# Antibody Fv variants against a Chloroflexota metal-sulfur cluster assembly factor

The target is a metal-sulfur cluster assembly factor from Chloroflexota.

Target sequence: MDENQGATTFQGGGTAMTRQAADQNSLREAILARLATVIDPETGVNVVRMRLIEELTVDEKGMASYKFHPSSPLCPMAVSLALSIRQTVAEVEGVTGQEIEVVGYIKADELNNILREVVE

Starting Fv, numbered sequentially along each chain: VH: QVQLVQSGAEVKKPGASVKVSCKAFGYTFTDSIIHWVRQAPGQGLEWVGWINPDIGLTNYAQKFQGRVTMTRDTSISTAYMELSRLRSDDTAVYYCARQGYDEFLGGIWGQGTMVTVSS VL: DIQMTQSPSSVSASVGDRVTIACRASESIYFDLNWYQQRPGKAPQLLIYAADELQSGVPSRFSGSGSGTDFTLTINSLQPEDFATYYCQQGVSGHLTFGGGTKLEIK

Backbone model:
């Protein structure tokens, strides 16, 4: 791909980056739309509106990266919400993988280990 | 100070319904999910379901789907559990319990309400 | 629903003993496991949450361990007030389930 970028010469640079950026933005919006169906049972509000999903990015290969920030360090629903979020992202067409980082939670390291192990 | 106070004991016949109340004191009622848990005489704990008192969202154990209804009246800080089509194996103490940040499920429990279903 | 199996169903022990109670889940519940104590005639009280975190006010002789499917509650130096029934509980699936209970009798 990298060598093909040079071979596509003038046309490839700007136009290809713009098309890939639009595809990444479209996939990012699709992820957020699907995550809006995940409800925090303590508030009755979806996880996107509650801002529990932070720093969501999607690369040119469809890899999603984001942080999950529970509403409190002691959130009793953190495990179930994290698993729901991960499953929901995995179901979005075009997502090829994901990297999740749990932050602001008393068991963040343990939950991060659980979430990473399933990636394989 | 923080407490859950439940309605008194009930005696019902098979086929009837019962509605148990759980009044909250000492905290903002709408901030915490209320669970309902029952315990038949000499038996273990059985989860019935929960209600989010802010919006009325509920989640029921599969065993009770179609027979249980959980509601609340936020103006009097009270949650309710209604169980219909009662049978003798519904005889139990019914507890309400608050879920919250400083206390997970079972940190604050009501005193329990004995419901007896006699044939 | 995820089934929770406790063992033993009852245990007799003396003051000062170390007692362990086991809880097994039918599928992984990760670390989302609570332990409750119920004294006769009383409502249950939370002892341990997230497998190994002590609830505020719980004596340090209580401890929890485990992850995945196998969990243990340990009481070091058993005291007379520890006579009670102990329950484990999971909530990972959004539906809560309790173990069958372990009755601890003081000799």
């Amino acid at each position: 791909m990298d060598e093909n970028q040079g071979a596509t010469t003038f046309q490839g640079g700007g136009t290809a980056m713009t098309r890939q950026a639009a595809d990444q933005n479209s996939l990012r919006e699709a992820i957020l739309a699907r995550l809006a169906t995940v409800i925090d049972p303590e508030t009755g509000v979806n996880v996107v509106r509650m801002r529990l999903i932070e720093e969501l990015t999607v690369d040119e290969k469809g890899m999603a990266s984001y942080k999950f920030h529970p509403s409190s360090p002691l959130c009793p629903m953190a495990v179930s919400l994290a698993l729901s979020i991960r499953q929901t992202v995995a179901e979005v067409e075009g997502v090829t993988g994901q990297e999740i980082e749990v932050v602001g939670y008393i068991k963040a390291d343990e939950l991060n280990n659980i979430l990473r192990e399933v990636v394989e | 100070q923080v407490q859950l106070v439940q309605s008194g004991a009930e005696v019902k016949k098979p086929g009837a319904s019962v509605k148990v109340s759980c009044k909250a004191f000492g905290y903002t009622f709408t901030d915490s999910i209320i669970h309902w848990v029952r315990q038949a005489p000499g038996q273990g704990l059985e989860w019935v379901g929960w209600i989010n008192p802010d919006i009325g969202l509920t989640n029921y154990a599969q065993k009770f789907q179609g027979r249980v209804t959980m509601t609340r009246d936020t103006s009097i800080s009270t949650a309710y559990m209604e169980l219909s089509r009662l049978r003798s194996d519904d005889t139990a103490v019914y507890y309400c319990a608050r879920q919250g940040y400083d206390e997970f499920l079972g940190g604050i429990w009501g005193q329990g309400t004995m419901v007896t279903v006699s044939s | 629903d995820i089934q929770m199996t406790q063992s033993p169903s009852s245990v007799s022990a003396s003051v000062g003993d170390r007692v362990t109670i086991a809880c097994r889940a039918s599928e992984s519940i990760y670390f989302d496991l609570n332990w409750y104590q119920q004294r006769p005639g009383k409502a249950p009280q939370l002892l341990i949450y997230a497998a190994d975190e002590l609830q505020s006010g719980v004596p340090s002789r209580f401890s929890g361990s485990g992850s995945g499917t196998d969990f243990t509650l340990t009481i070091n130096s058993l005291q007379p007030e520890d006579f009670a029934t102990y329950y484990c509980q999971q909530g990972v699936s959004g539906h809560l389930t309790f173990g069958g209970g372990t009755k601890l009798e003081i000799k």

All structures and effects on binding are computed predictions, not measurements.

## Trial 1. VL Tyr30

VL tyrosine 30, which rests against target Leu83 and Ile114, is changed to asparagine. The variant shows reduced predicted binding, so the starting Fv remains the working design. No reliable pose emerges, but a short polar amide probably covers these hydrophobic helix residues less well than a ring.

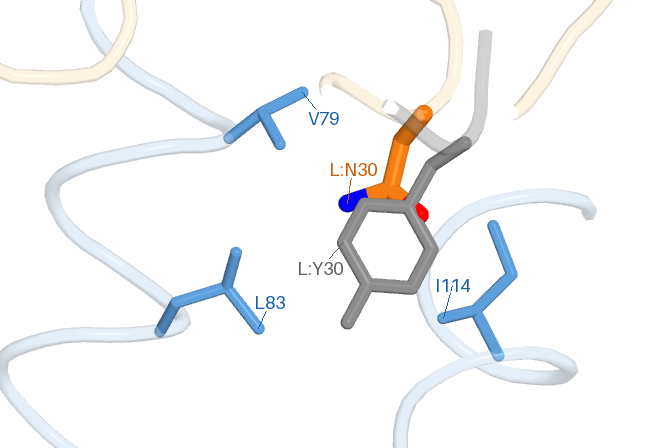
VL tyrosine 30 (gray, old) to asparagine (orange, new), with target Val79, Leu83 and Ile114 in blue. The close-ups each come from a single predicted structure, whose polar contacts are dashed; the text counts only contacts that most of the models share.

## Trial 2. VH Ile33

VH isoleucine 33 to asparagine alters a contact with target Pro41 and Glu42. This Fv is predicted to bind more weakly than the working design and is set aside. Its placement is uncertain, though the proline ring plausibly prefers a nonpolar neighbor.

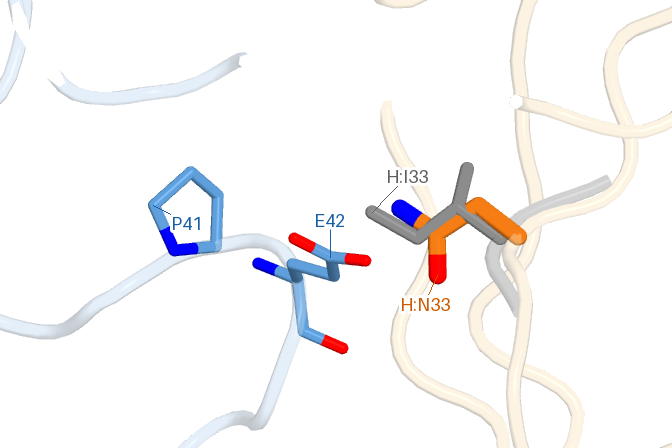
VH isoleucine 33 to asparagine, with target Pro41 and Glu42.

## Trial 3. VH Gln99

VH glutamine 99 to glutamate replaces an amide that hydrogen-bonds to target Glu42 and lies against Pro76. The prediction favors the working design, which is retained. The variant cannot be positioned with confidence. Glutamate keeps the shape but lacks the hydrogen-bond donor, and its charge would likely repel target Glu42.

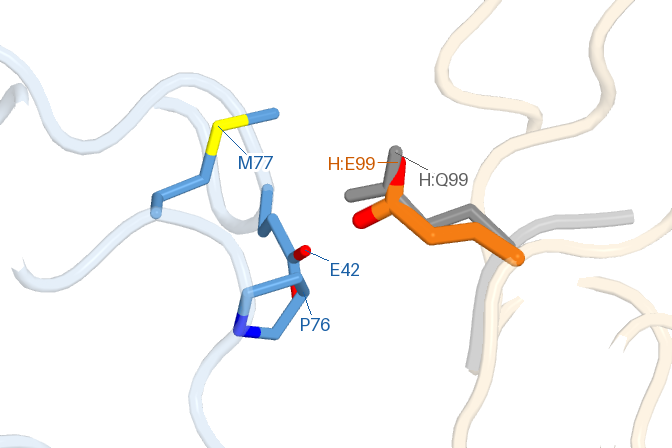
VH glutamine 99 to glutamate, with target Glu42, Pro76 and Met77.

## Trial 4. VL Phe31

VL phenylalanine 31 to valine removes a ring nestled among target Val79, Tyr105, Lys107, Glu110, Leu111 and Ile114. Were the working design to adopt it, a loss of binding would be expected, so phenylalanine stays. The new contacts are unresolved; valine, although hydrophobic, is probably too short to span this site.

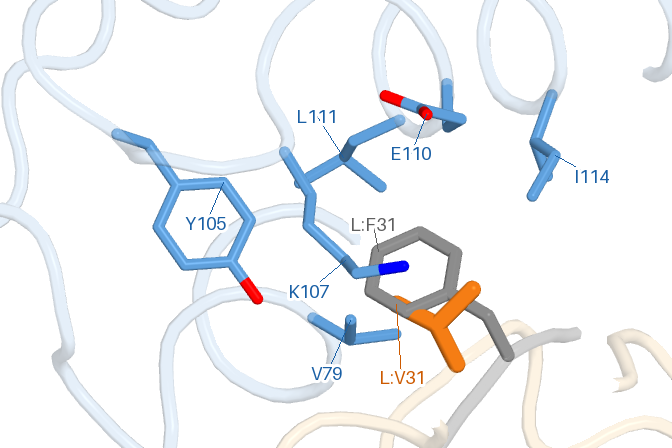
VL phenylalanine 31 to valine, with target Val79, Tyr105, Lys107, Glu110, Leu111 and Ile114.

## Trial 5. VL Val92

VL valine 92, a CDR-L3 residue that only grazes target Val79, Ser80 and Leu83, is changed to phenylalanine. Predicted binding improves greatly, and the variant becomes the working design. The ring packs against the same residues, apparently filling space along the helix that valine leaves open. Elsewhere, VH Trp50 gains contact with target Glu42.

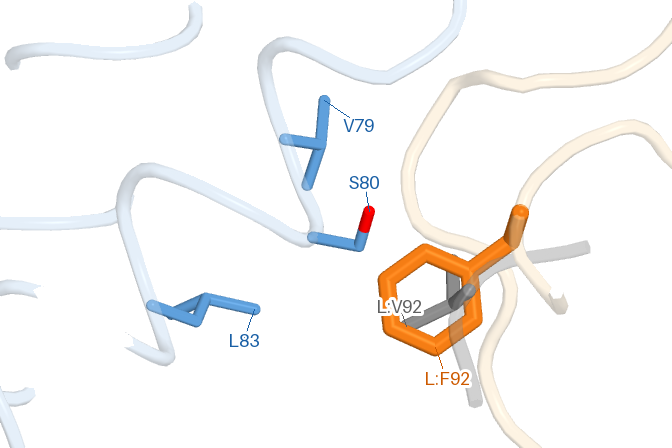
VL valine 92 to phenylalanine, with target Val79, Ser80 and Leu83.

## Trial 6. VL Gly91

VL glycine 91 to threonine adds a side chain where the Fv just brushes target Met77. The replacement leaves modelled affinity about the same and is not carried forward. Threonine only skims target Pro76 and Met77, perhaps burying too little surface to matter here.

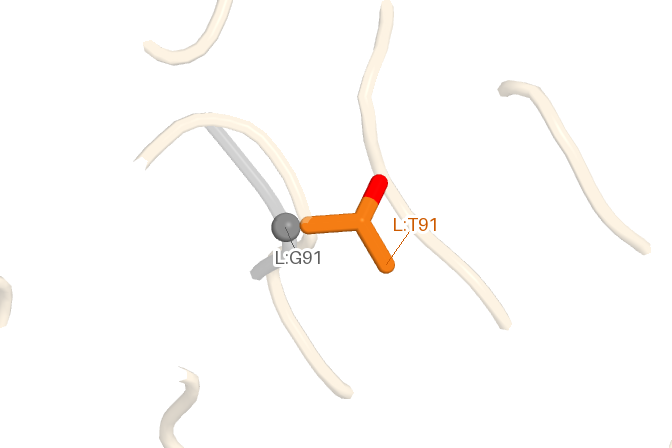
VL glycine 91 to threonine, with no target residue close enough to draw.

## Trial 7. VH Phe104

VH phenylalanine 104, which leans on target Leu74 from CDR-H3, is changed to proline. The variant shows improved predicted binding and becomes the working design. Proline keeps that contact, while VH Tyr101 gains a backbone hydrogen bond to target Ser72 and packing against Pro73. VH Leu57 also reaches target Glu42, although VL Asp32 loses target Val79. Proline's restricted backbone may hold CDR-H3 in a shape that suits the facing target loop.

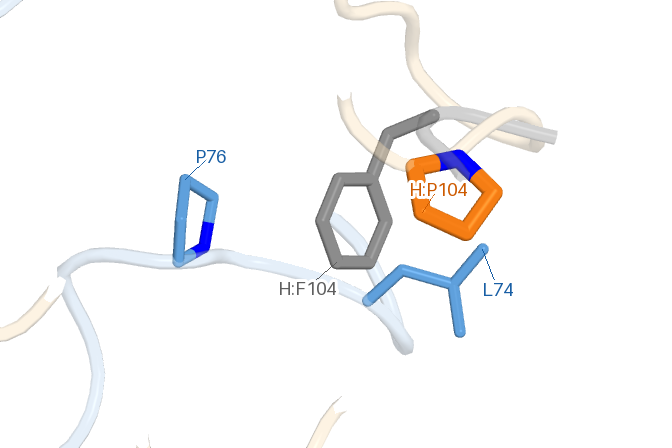
VH phenylalanine 104 to proline, with target Leu74 and Pro76.

## Trial 8. VH Asn52

VH asparagine 52 to serine shortens a CDR-H2 side chain that hydrogen-bonds to the backbone of target Glu42. This Fv is a far weaker predicted binder than the working design and is dropped. Serine scarcely reaches that residue, and packing is lost between VH Ile55, Leu57 and Pro104 and target Thr43, Glu42 and Leu74, respectively. The hydrogen bond seems to anchor the surrounding contacts.

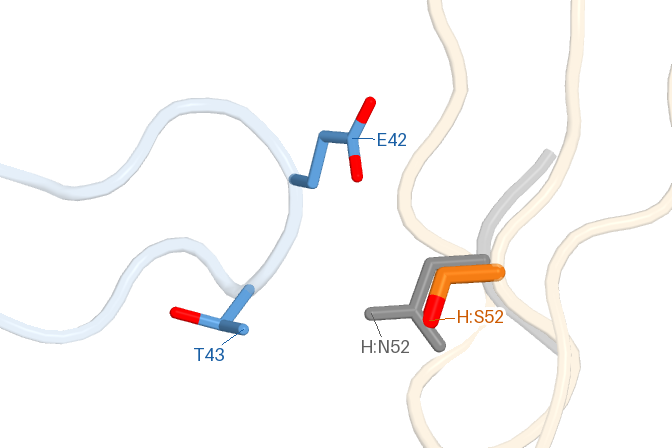
VH asparagine 52 to serine, with target Glu42 and Thr43.

## Trial 9. VH Gly107

VH glycine 107 to alanine adds a methyl group at a CDR-H3 position without persistent target contact. The predicted result is roughly a tie, and the working design keeps glycine. Alanine makes no consistent contact either, which probably explains the lack of effect.

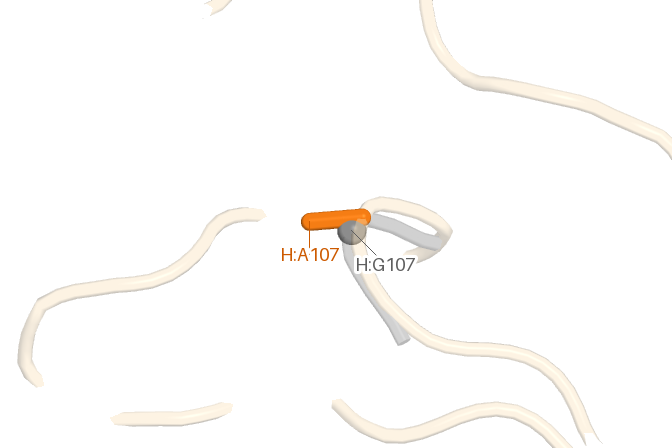
VH glycine 107 to alanine, with no target residue close enough to draw.

## Trial 10. VH Asn52

VH asparagine 52 to glutamine extends by one methylene the amide side chain bonded to the target Glu42 backbone. Adopting it would lower predicted binding, so asparagine stays. Glutamine makes only glancing contact there, and VH Ile55 loses target Thr43. Together with the serine result, this suggests that the bond needs a donor at a particular reach.

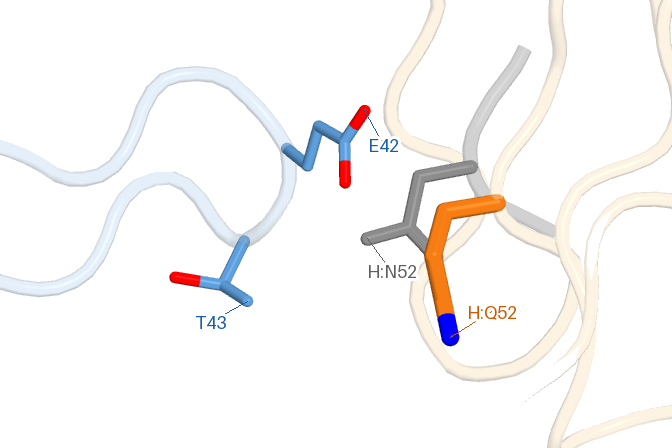
VH asparagine 52 to glutamine, with target Glu42 and Thr43.

## Trial 11. VL Phe31

VL phenylalanine 31 to asparagine substitutes an amide for the ring lying between target Val79 and the stretch from Tyr105 to Ile114. Predicted binding deteriorates sharply, and the working design stands. No dependable pose is obtained. Asparagine gives up both bulk and hydrophobicity, which this site probably needs.

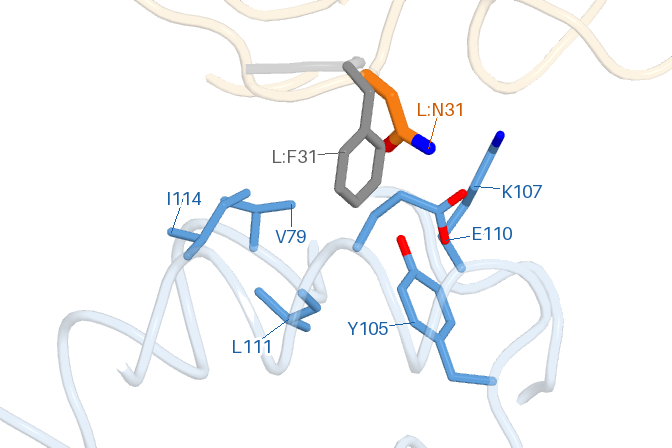
VL phenylalanine 31 to asparagine, overlaid on the working design's pose, with target Val79, Tyr105, Lys107, Glu110, Leu111 and Ile114.

## Trial 12. VH Trp50

VH tryptophan 50, which covers target Pro41 and Glu42, is changed to glutamine. The replacement lowers modelled affinity and is not kept. Glutamine retains only marginal contact with target Glu42, and VH Leu57 no longer packs there, although VL Asp32 regains target Val79. The broad indole likely supports this target loop better than a flexible amide.

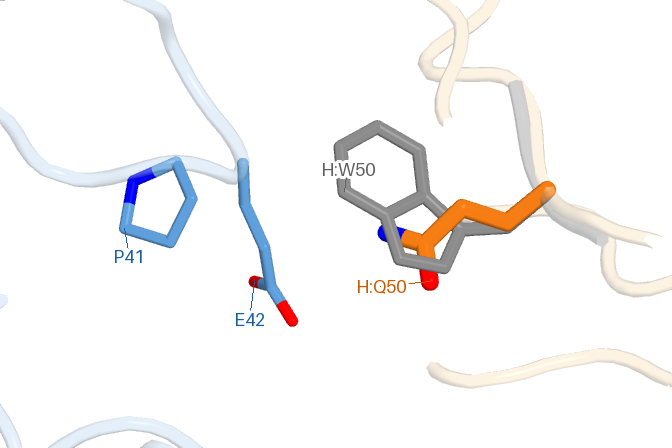
VH tryptophan 50 to glutamine, with target Pro41 and Glu42.

## Trial 13. VL Phe31

VL phenylalanine 31 to glycine deletes the side chain contacting target Val79, Tyr105, Lys107, Glu110, Leu111 and Ile114. The variant shows greatly reduced predicted binding and is discarded. Its binding geometry is uncertain, but glycine presumably leaves the site empty. Like valine and asparagine, it points to a need for a large nonpolar group.

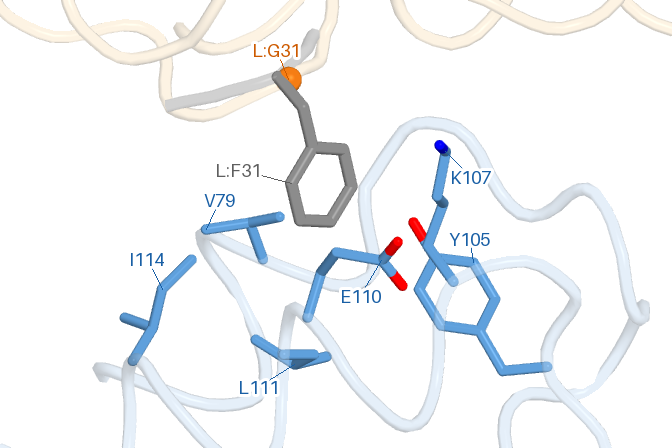
VL phenylalanine 31 to glycine, overlaid on the working design's pose, with target Val79, Tyr105, Lys107, Glu110, Leu111 and Ile114.

## Trial 14. VL Gly91

VL glycine 91 to threonine is now tested alongside VH Pro104, in a design where the glycine lightly touches target Pro76. This Fv is a stronger predicted binder than the working design and replaces it. Threonine's own contact remains slight and does not explain the gain, but VL Asp32 again packs against target Val79. The benefit may therefore be indirect, which would fit the tie in trial 6, where that contact is already present.

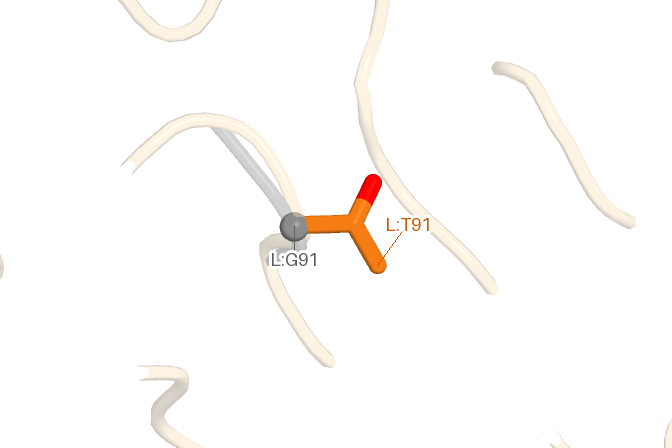
VL glycine 91 to threonine, with no target residue near enough to be shown.

## Final design and target preferences

The best design combines VL valine 92 to phenylalanine, VH phenylalanine 104 to proline and VL glycine 91 to threonine. It has a confidently modelled interface and is predicted to bind far better than the starting Fv.

Final sequence: VH: QVQLVQSGAEVKKPGASVKVSCKAFGYTFTDSIIHWVRQAPGQGLEWVGWINPDIGLTNYAQKFQGRVTMTRDTSISTAYMELSRLRSDDTAVYYCARQGYDEPLGGIWGQGTMVTVSS VL: DIQMTQSPSSVSASVGDRVTIACRASESIYFDLNWYQQRPGKAPQLLIYAADELQSGVPSRFSGSGSGTDFTLTINSLQPEDFATYYCQQTFSGHLTFGGGTKLEIK

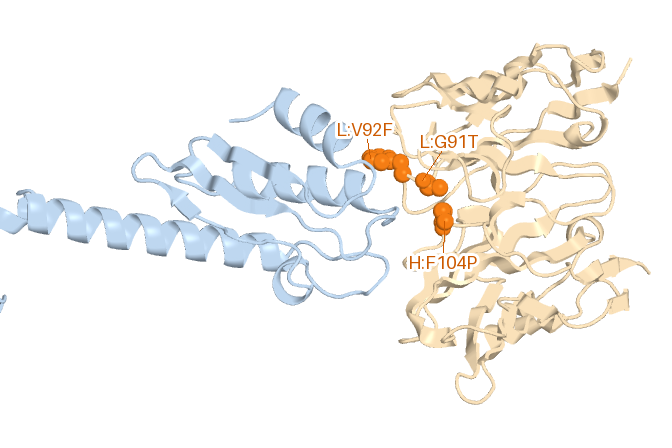
The final complex, with the target in pale blue, the Fv in pale orange and side chains differing from the start as orange spheres.

Against the target helices bearing Val79, Leu83, Leu111 and Ile114, the predictions favor aromatic side chains at VL 30, 31 and 92. Nearby, VL Asp52 and Glu53 form modelled salt bridges with target Lys107, although no trial tests them.

At the target's Pro41 and Glu42, they favor a broad ring at VH 50 and precisely placed amides, asparagine at VH 52 and glutamine at VH 99. Isoleucine is preferred to asparagine at VH 33, at least in the starting Fv. Beside target Leu74, proline is favored at VH 104, and threonine at VL 91 helps once that proline is present.

The predictions argue against shrinking the rings at VL 30, VL 31 and VH 50, changing side-chain length at VH 52, or placing a negative charge at VH 99, next to target Glu42.